Reading a binding site: a small helical binder on a DUF5675 domain

The target is a DUF5675 domain-containing protein from the marine bacterium Marinomonas, and the chain shown may be one domain of it.

Target sequence: MGNNTHVRIKLDRQETSANATRGVLTIGGKAGTWYILEPSGPDSTMEGSDQRIPQGTYRVTSYSSPKYPDAFELKDVPGRTYILIHPGNFHSNTEGCLMPGKVKMSDNNDLAVGRSRVAFNEIKAHLAGAQRITIEISNSMTGDASE

The binder is an 85-residue helical miniprotein, and it is the first baseline.

Starting binder sequence: MSREASSIVLRAIRSLLTPEGLEYLRQHADEIARRLREIARGVSDQSGAGFRIVRFLDAVDDGDLEAARTTFDALERFIREHRRQ

The two are predicted to dock like this:
């Protein structure tokens, strides 16, 4: 039964620009919201496309590497590998990663986030000790939603 | 915020752009952000000022003194250039 050790993350994609997608992240049972920056659309199953991943629900696990000693990985994303949640304030051109932020930012139609390291650390604290973590990703962008 | 009060706040922050002062800025980042946003309300391009405030705070969050100096210079210049008359 471990339902009270299953942390459910929801990511609701709300805005898109030429180079990025930005959504609102919430964690079930926790107060507060965060933002997530991703590459632009459309949703893609192509490795290396520098496009956001498809809508769906993915398992999330801890991930560590020399470049990202402290991160999370989304598992079993169709056609994609190494889709990470890690600090960063601007889109990644090559990886499809999810970068948290405390605030929304924009400069000349480039969507961005700010205070990513603070946001990441807050999210990480909420995930600590969970036996199971999932993220449900939904497209709510008008006119630019894929599916 | 008055022009004089704004100048005092900006000079105080600039004086903390040293190795020792950067830690103080990190520890008080929320208050610094609030004061910078208050100054930004007196600027004609508030979103442009907000962007530069966050770029400065990102550098402070990362403990990157050189980036903090560079981004703060850009912020101060932007404030001067977009000050309401």
């Amino acid at each position: 039964m471990g339902n009270n050790t299953h942390v459910r993350i929801k990511l609701d994609r709300q805005e898109t620009s030429a180079n990025a997608t930005r959504g609102v992240l919430t964690i079930g049972g926790k107060a507060g919201t965060w933002y997530i920056l991703e590459p632009s659309g459309p949703d893609s199953t192509m490795e290396g496309s520098d496009q956001r991943i498809p809508q769906g629900t993915y398992r999330v696990t801890s991930y560590s590497s020399p470049k990202y000693p402290d991160a999370f990985e989304l598992k079993d994303v169709p056609g994609r590998t190494y889709i990470l949640i890690h600090p960063g304030n601007f889109h990644s051109n090559t990886e499809g990663c999810l970068m948290p932020g405390k605030v929304k930012m924009s400069d000349n139609n480039d969507l961005a986030v700010g205070r990513s390291r603070v946001a990441f650390n807050e999210i990480k604290a909420h995930l600590a000790g969970a036996q199971r973590i999932t993220i449900e990703i939904s497209n709510s962008m008008t006119g630019d939603a894929s599916e | 915020m008055s022009r004089e009060a704004s100048s005092i706040v900006l000079r105080a922050i600039r004086s903390l752009l040293t190795p020792e002062g950067l830690e103080y800025l990190r520890q008080h980042a929320d208050e610094i952000a609030r004061r910078l946003r208050e100054i930004a309300r007196g600027v004609s391009d508030q979103s442009g000022a907000g962007f530069r405030i966050v770029r400065f705070l990102d550098a402070v969050d990362d403990g990157d003194l050189e980036a903090a100096r560079t981004t703060f210079d850009a912020l101060e210049r932007f404030i001067r250039e977009h000050r309401r008359q």

The site on the target mixes charge and grease. R115 and R117 are positive, D107 is negative, F90 and M105 offer hydrophobic surface, and N89 and G114 lie close by. The starting binder meets this patch with its helix 3. There, F51, V54, R55 and L57 make packing contacts, while D58, D61 and D62 face the target's arginines.

Each step below poses a substitution, then answers it. A substitution that improves on the baseline is kept and becomes part of the next baseline; any other is dropped. Structures and verdicts alike come from computation, not from measurement.

Step 1. Problem: L57 sits in helix 3 of the binder, one turn before D61. What happens with L57Y, which trades a greasy side chain for a larger aromatic one with a hydroxyl? Solution: L57Y is predicted to be harmful, so the baseline stays. In the baseline, L57 packs against the target's R115. With Y57, the model finds no placement it can trust, so no new contact can be read. A likely reason is that the bulkier ring does not fit where leucine did.

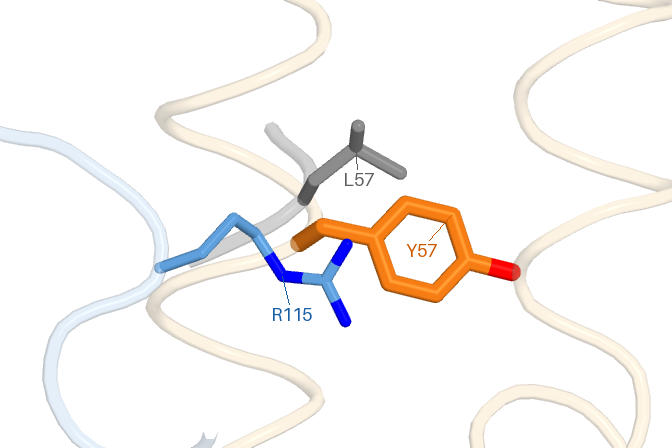
Close-up of L57Y beside the target's R115, with the old side chain in gray, the new one in orange and the target's residues in blue. The close-ups each come from a single predicted structure, whose polar contacts are dashed; the text counts only contacts that most of the models share.

Step 2. Problem: D61 is an acid in the binder's helix 3. How does the design respond to D61Y? Solution: It falls far behind in the prediction, and the baseline is unchanged. D61 both packs on the target's R115 and forms a salt bridge with it. Tyrosine has no negative charge to offer, and the model no longer commits to a binding position. Losing the charge pairing with R115 probably matters here.

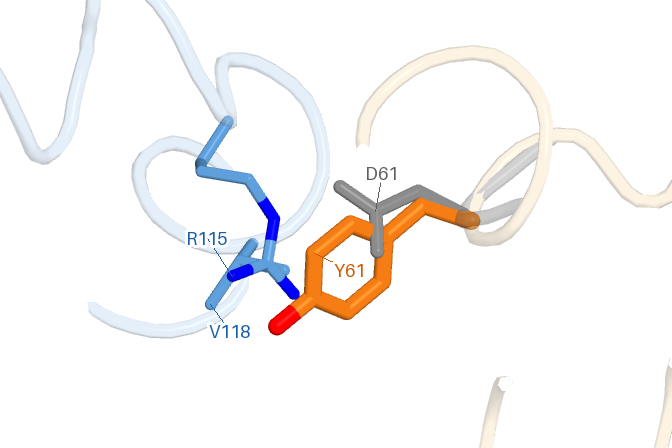
Close-up of D61Y, laid onto the earlier design's pose, with the target's R115 and V118.

Step 3. Problem: D62 is the next residue along the same helix. Is D62Y tolerated? Solution: The variant is less likely to bind, by the model, and it is not carried forward. D62 makes a salt bridge with the target's R117, which Y62 cannot replace in kind. The predicted position of the binder becomes unreliable. The missing negative charge is the plainest explanation, though only an inferred one.

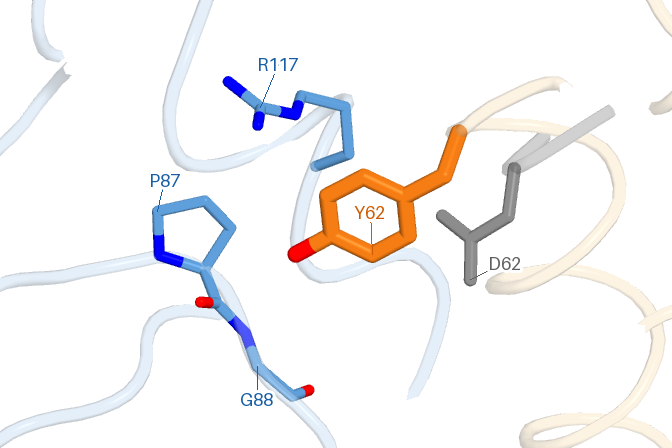
Close-up of D62Y with the target's P87, G88 and R117.

Step 4. Problem: Two helix 3 residues change together in F51L/D62K. One swaps an aromatic side chain for a smaller greasy one; the other turns an acid into a base. What is the combined effect? Solution: The pair is expected to be a much weaker binder, so the baseline holds. F51 packs on the target's F90, M105 and D107, and D62 pairs with R117. Neither new residue has a contact that can be read with confidence. A lysine facing R117 would probably repel it, but the pair does not show how much each substitution contributes.

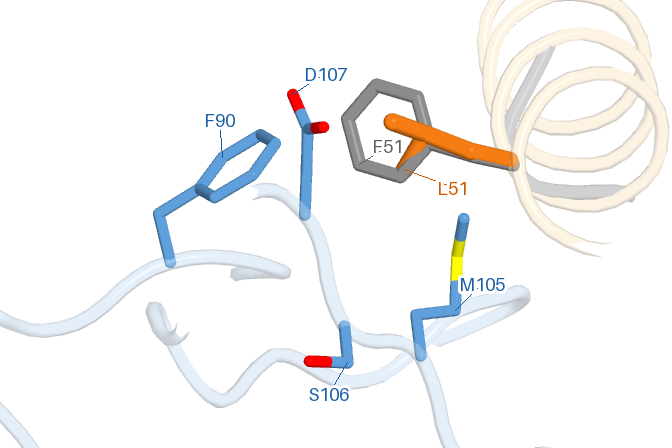
Close-up of F51L, laid onto the earlier design's pose, with the target's F90, M105, S106 and D107.

Step 5. Problem: F51Y/R55M keeps a ring at position 51 and removes a positive charge one turn further along helix 3. Does the design gain or lose? Solution: It underperforms in silico, and both substitutions are dropped. In the baseline, F51 packs on the target's F90, M105 and D107, while R55 also packs on F90. The variant gives no dependable pose. Tyrosine's added hydroxyl may sit poorly in this contact, but the two changes cannot be separated.

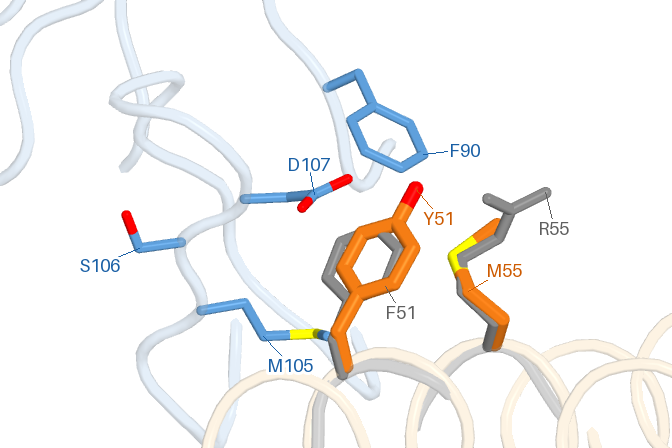
Close-up of F51Y/R55M, laid onto the earlier design's pose, with the target's F90, M105, S106 and D107.

Step 6. Problem: D30N/A49V touches two helices. D30, in helix 2, becomes its neutral amide counterpart, and A49, in helix 3, becomes a larger greasy residue. What does the pair do? Solution: It comes out ahead in the prediction, and both substitutions join the baseline. The contacts say little about why. Residue 30 only grazes the target's R115, before and after, and residue 49 has no lasting contact with the target in either design. The gain belongs to the pair, and its source stays open.

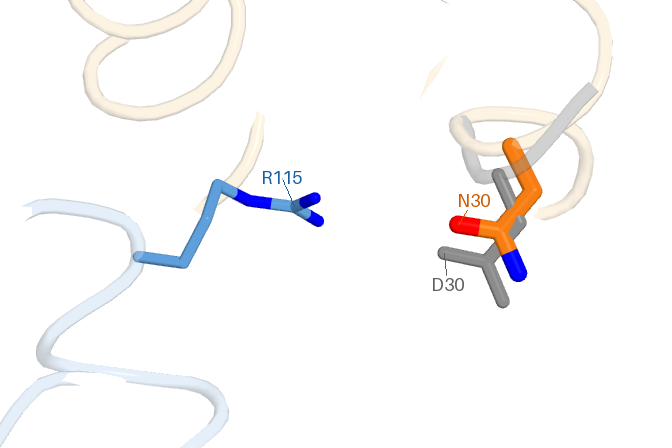
Close-up of D30N with the target's R115.

Step 7. Problem: Position 57 returns with L57I, a residue of the same size and greasiness but a different branching. Is that close enough? Solution: No: L57I is predicted to be strongly harmful, and L57 stays. Leucine's packing on the target's R115 gives way to an unresolved pose. Since isoleucine is no larger than leucine, the shape of the side chain probably matters here as well as its bulk.

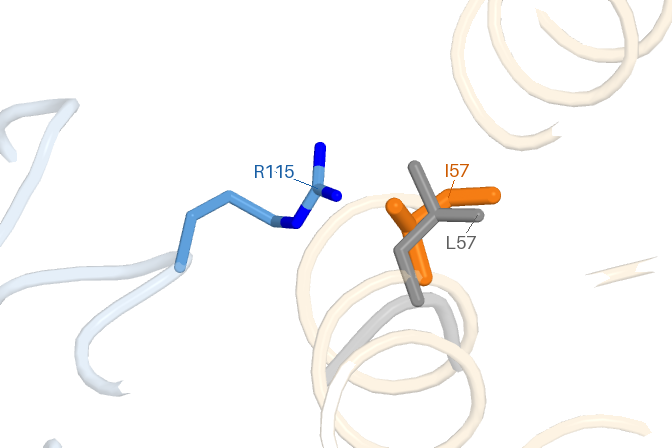
Close-up of L57I, laid onto the earlier design's pose, with the target's R115.

Step 8. Problem: D61V/D62Q removes two neighboring negative charges from helix 3, leaving one greasy and one neutral polar side chain. Can the design do without them? Solution: By the model, it is far less likely to bind, and the baseline keeps both acids. D61 packs on and pairs with the target's R115; D62 pairs with R117. The variant has no trustworthy pose. Loss of charge opposite two arginines is a reasonable inference, with the cost shared between the substitutions in unknown proportion.

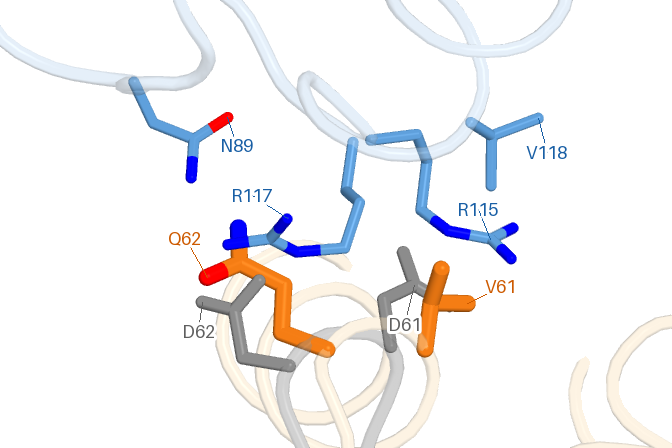
Close-up of D61V/D62Q, laid onto the earlier design's pose, with the target's N89, R115, R117 and V118.

Step 9. Problem: A29 is a small residue in helix 2, next to N30. What does A29D, which adds a negative charge, bring? Solution: A29D is expected to be a weaker binder and is not kept. Yet the contact looks like an improvement: A29 hardly reaches the target's R115, while D29 forms a salt bridge with it. The listed contacts do not explain the loss. The case shows that one added charge pair need not improve the whole.

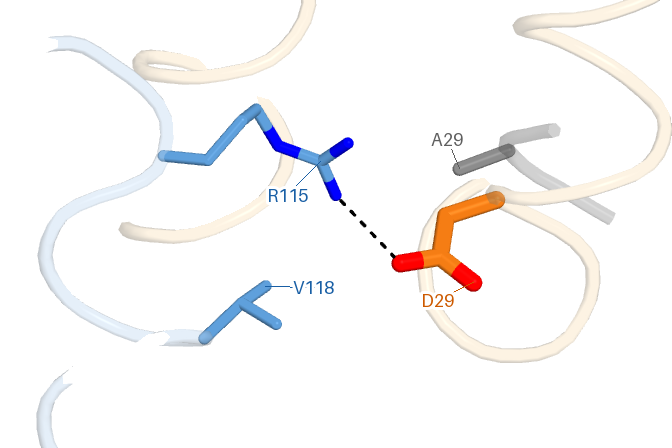
Close-up of A29D with the target's R115 and V118.

Step 10. Problem: D62L puts a greasy side chain of similar size where an acid stood in helix 3. How does it fare? Solution: It trails the baseline by a wide margin in the prediction, so D62 remains. The salt bridge to the target's R117 has no greasy equivalent, and the model cannot place the binder convincingly. The result again suggests that negative charge is what suits this position.

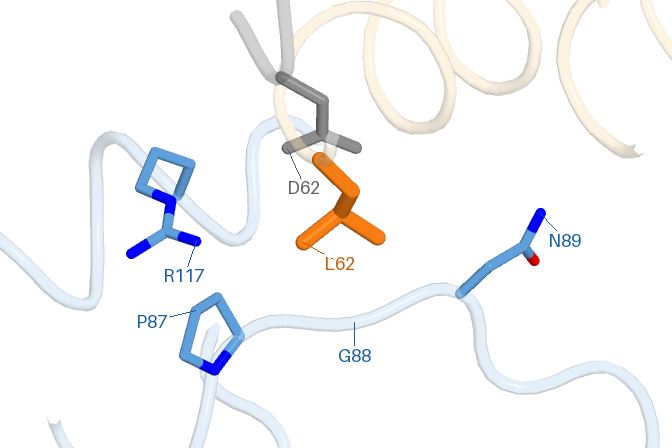
Close-up of D62L with the target's P87, G88, N89 and R117.

Step 11. Problem: R37 lies in helix 2. R37Q replaces its long, positive side chain with a shorter, neutral amide. What follows? Solution: The variant outperforms the baseline in silico by a large margin and becomes the new baseline. R37 has no steady contact with the target. The side chain of Q37 hydrogen-bonds to the backbone of K104 and S106 and packs on M105. The binder also shifts: A29 now packs on R115, N30 hydrogen-bonds to R115, and A33 packs on V103, while F51 loses M105 and D107 and V54 loses G114. Glutamine's neutral, polar end probably suits the exposed backbone here.

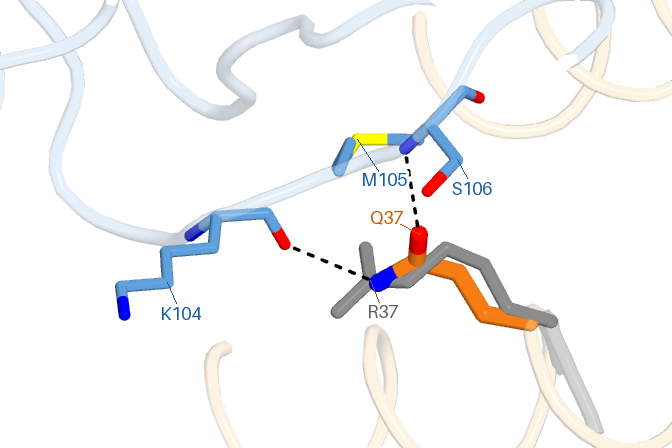
Close-up of R37Q, with the old binder laid onto the new pose, and the target's K104, M105 and S106.

Step 12. Problem: N30, in helix 2, meets N30E, a slightly longer side chain with a negative charge. With an arginine nearby, does the charge pay? Solution: N30E is predicted to be very harmful, and N30 stays. N30 packs on the target's V103 and hydrogen-bonds to R115; E30 makes only passing contact with K102, V103 and R115. Elsewhere, A33 loses V103, and D58 loses its packing and salt bridge with R117. The longer, charged side chain seems to fit this spot less well than the neutral amide.

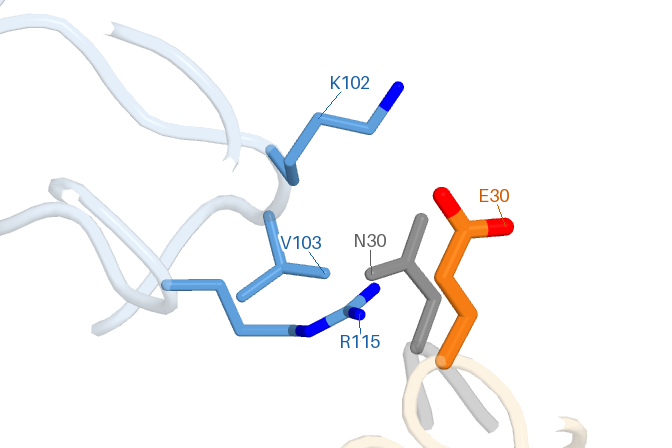
Close-up of N30E with the target's K102, V103 and R115.

Step 13. Problem: Q37T/D61E shortens a polar side chain in helix 2 and lengthens an acid in helix 3. Does the interface hold? Solution: The pair falls far behind in the prediction, and the baseline is untouched. T37 still packs on the target's M105 but loses the hydrogen bonds to the backbone of K104 and S106. E61 keeps the salt bridge with R115 and the packing on V118. A33 also loses V103, and S47 loses its hydrogen bond to D107. Threonine is probably too short to replace glutamine, but the substitutions came together, so D61E is not cleared.

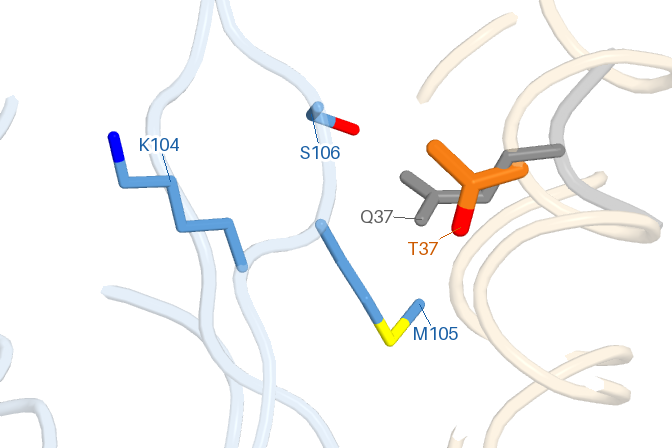
Close-up of Q37T with the target's K104, M105 and S106.

Step 14. Problem: S47 sits in the loop before helix 3. What does S47R, a long and positive replacement, change? Solution: It is predicted to be harmless, roughly level with the baseline, and is not carried forward. S47 hydrogen-bonds to the target's D107; R47 packs on D107 and forms a salt bridge with it. One polar contact seems to stand in for another, with no clear net benefit.

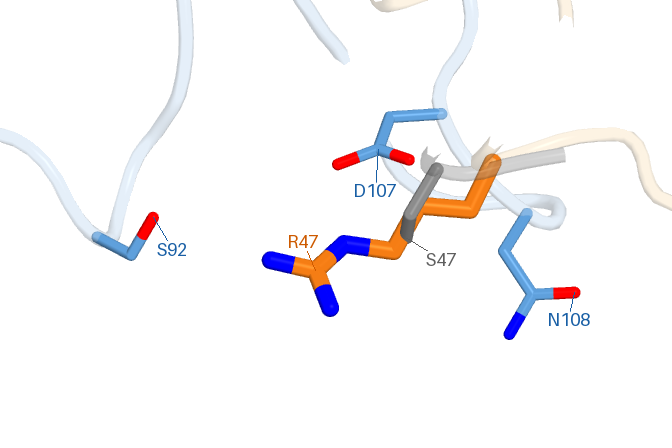
Close-up of S47R with the target's S92, D107 and N108.

Step 15. Problem: V9 is in helix 1. What is the effect of V9T, a polar side chain of much the same size? Solution: The model sees practically no difference, and the baseline keeps V9. Neither residue has a steady contact with the target, which fits the flat result.

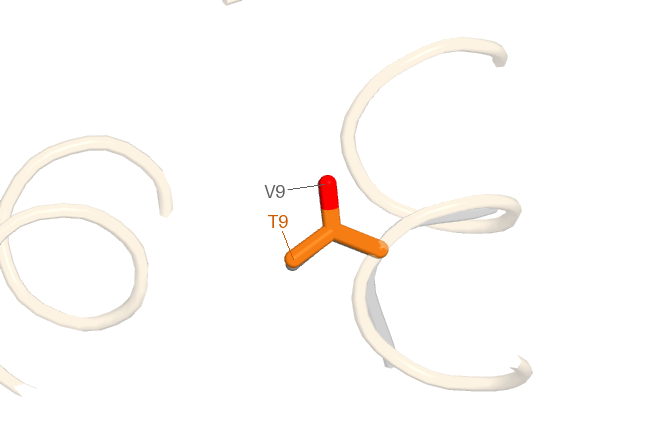
Close-up of V9T, with no target residue close enough to be drawn.

Step 16. Problem: Position 51, in helix 3, comes up again in the shifted pose. F51Q exchanges the aromatic ring for a polar amide. Is that a loss of useful grease? Solution: F51Q is predicted to be helpful, and it enters the baseline. In this pose F51 only brushes the target's F90. Q51 packs on F90, and its backbone hydrogen-bonds to D107, as does the backbone of G50; S47 gives up its bond to D107. With the ring so little used, a flexible polar side chain may simply fit better.

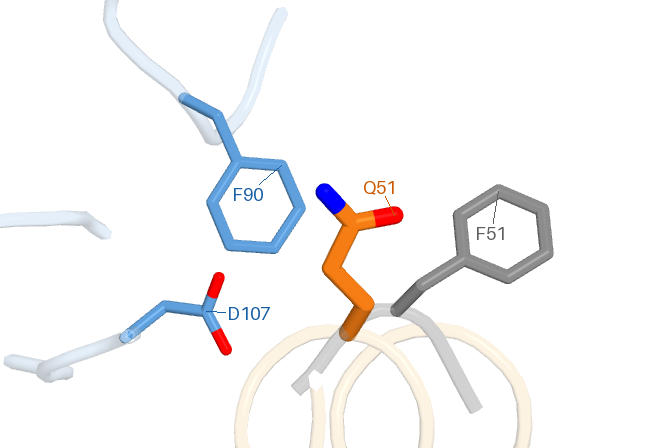
Close-up of F51Q with the target's F90 and D107.

Step 17. Problem: N30A/G48A places alanine at two sites, one in helix 2 and one in the loop before helix 3. Can the design spare the originals? Solution: It is expected to be a weaker binder, so both originals stay. N30 hydrogen-bonds to the target's R115, and A30 has no steady contact. G48 only skims D107, and A48 does not hold even that. The binder also takes up a different pose. Alanine cannot make N30's side-chain hydrogen bond, a likely part of the loss, but G48A may contribute too.

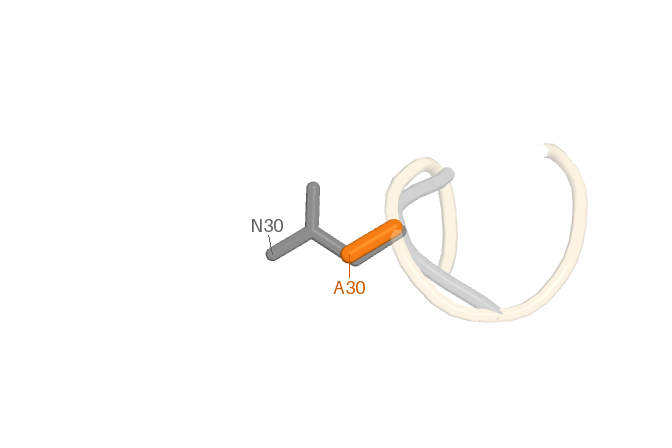
Close-up of N30A, with the old binder laid onto the new pose and no target residue close enough to be drawn.

The best design overall is the baseline left by step 16, carrying D30N, A49V, R37Q and F51Q. It is expected to be a much stronger binder than the starting design, and its predicted interface is confident.

Final binder sequence: MSREASSIVLRAIRSLLTPEGLEYLRQHANEIARRLQEIARGVSDQSGVGQRIVRFLDAVDDGDLEAARTTFDALERFIREHRRQ

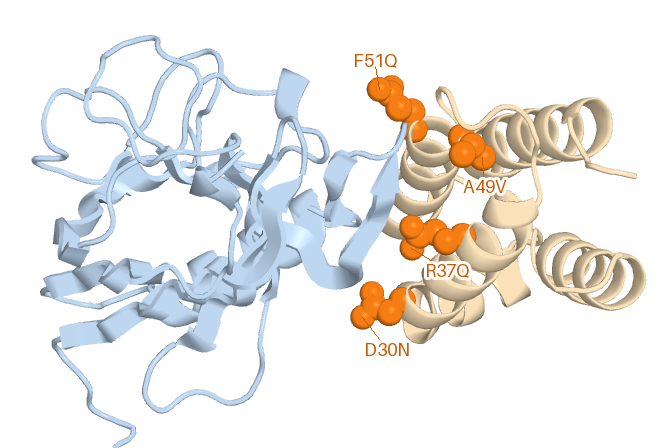
The whole final complex, with the target in pale blue, the binder in pale orange and the side chains that differ from the start as orange spheres.

What does this target want from a binder? Above all, the predictions favor acids opposite its arginines. D62 pairs with R117, and every replacement tried there loses, two of them on their own. D61 pairs with R115; tyrosine alone is harmful there, while glutamate was tried only alongside Q37T and remains an open question. D58 also pairs with R117 but was never substituted.

More acid is not automatically better. A29D and N30E both lose, so the predictions favor a small residue at 29 and a neutral amide at 30, where N30 bonds to R115. Alanine at 30 also loses, though only together with G48A.

At position 37, they favor glutamine, whose side chain reaches the backbone of K104 and S106. Arginine is clearly worse, and threonine fails in company with D61E. Beside it, A33 packs on V103, untested.

In helix 3, leucine is favored at 57, against R115; both a larger ring and a differently branched side chain lose. I53 on M105 and V54 on N89 and F90 supply further greasy contact, also untested. At position 51, glutamine beats phenylalanine in the shifted pose; the earlier losses there came with partner substitutions and in a different pose. The tests at 57 and 62 also predate that shift, so they carry over with some caution.

The things to avoid, then, are removing the acids that face R115 and R117, crowding helix 2 with extra charge, and judging a substitution by a single new contact. Whether any of these designs truly binds remains unknown.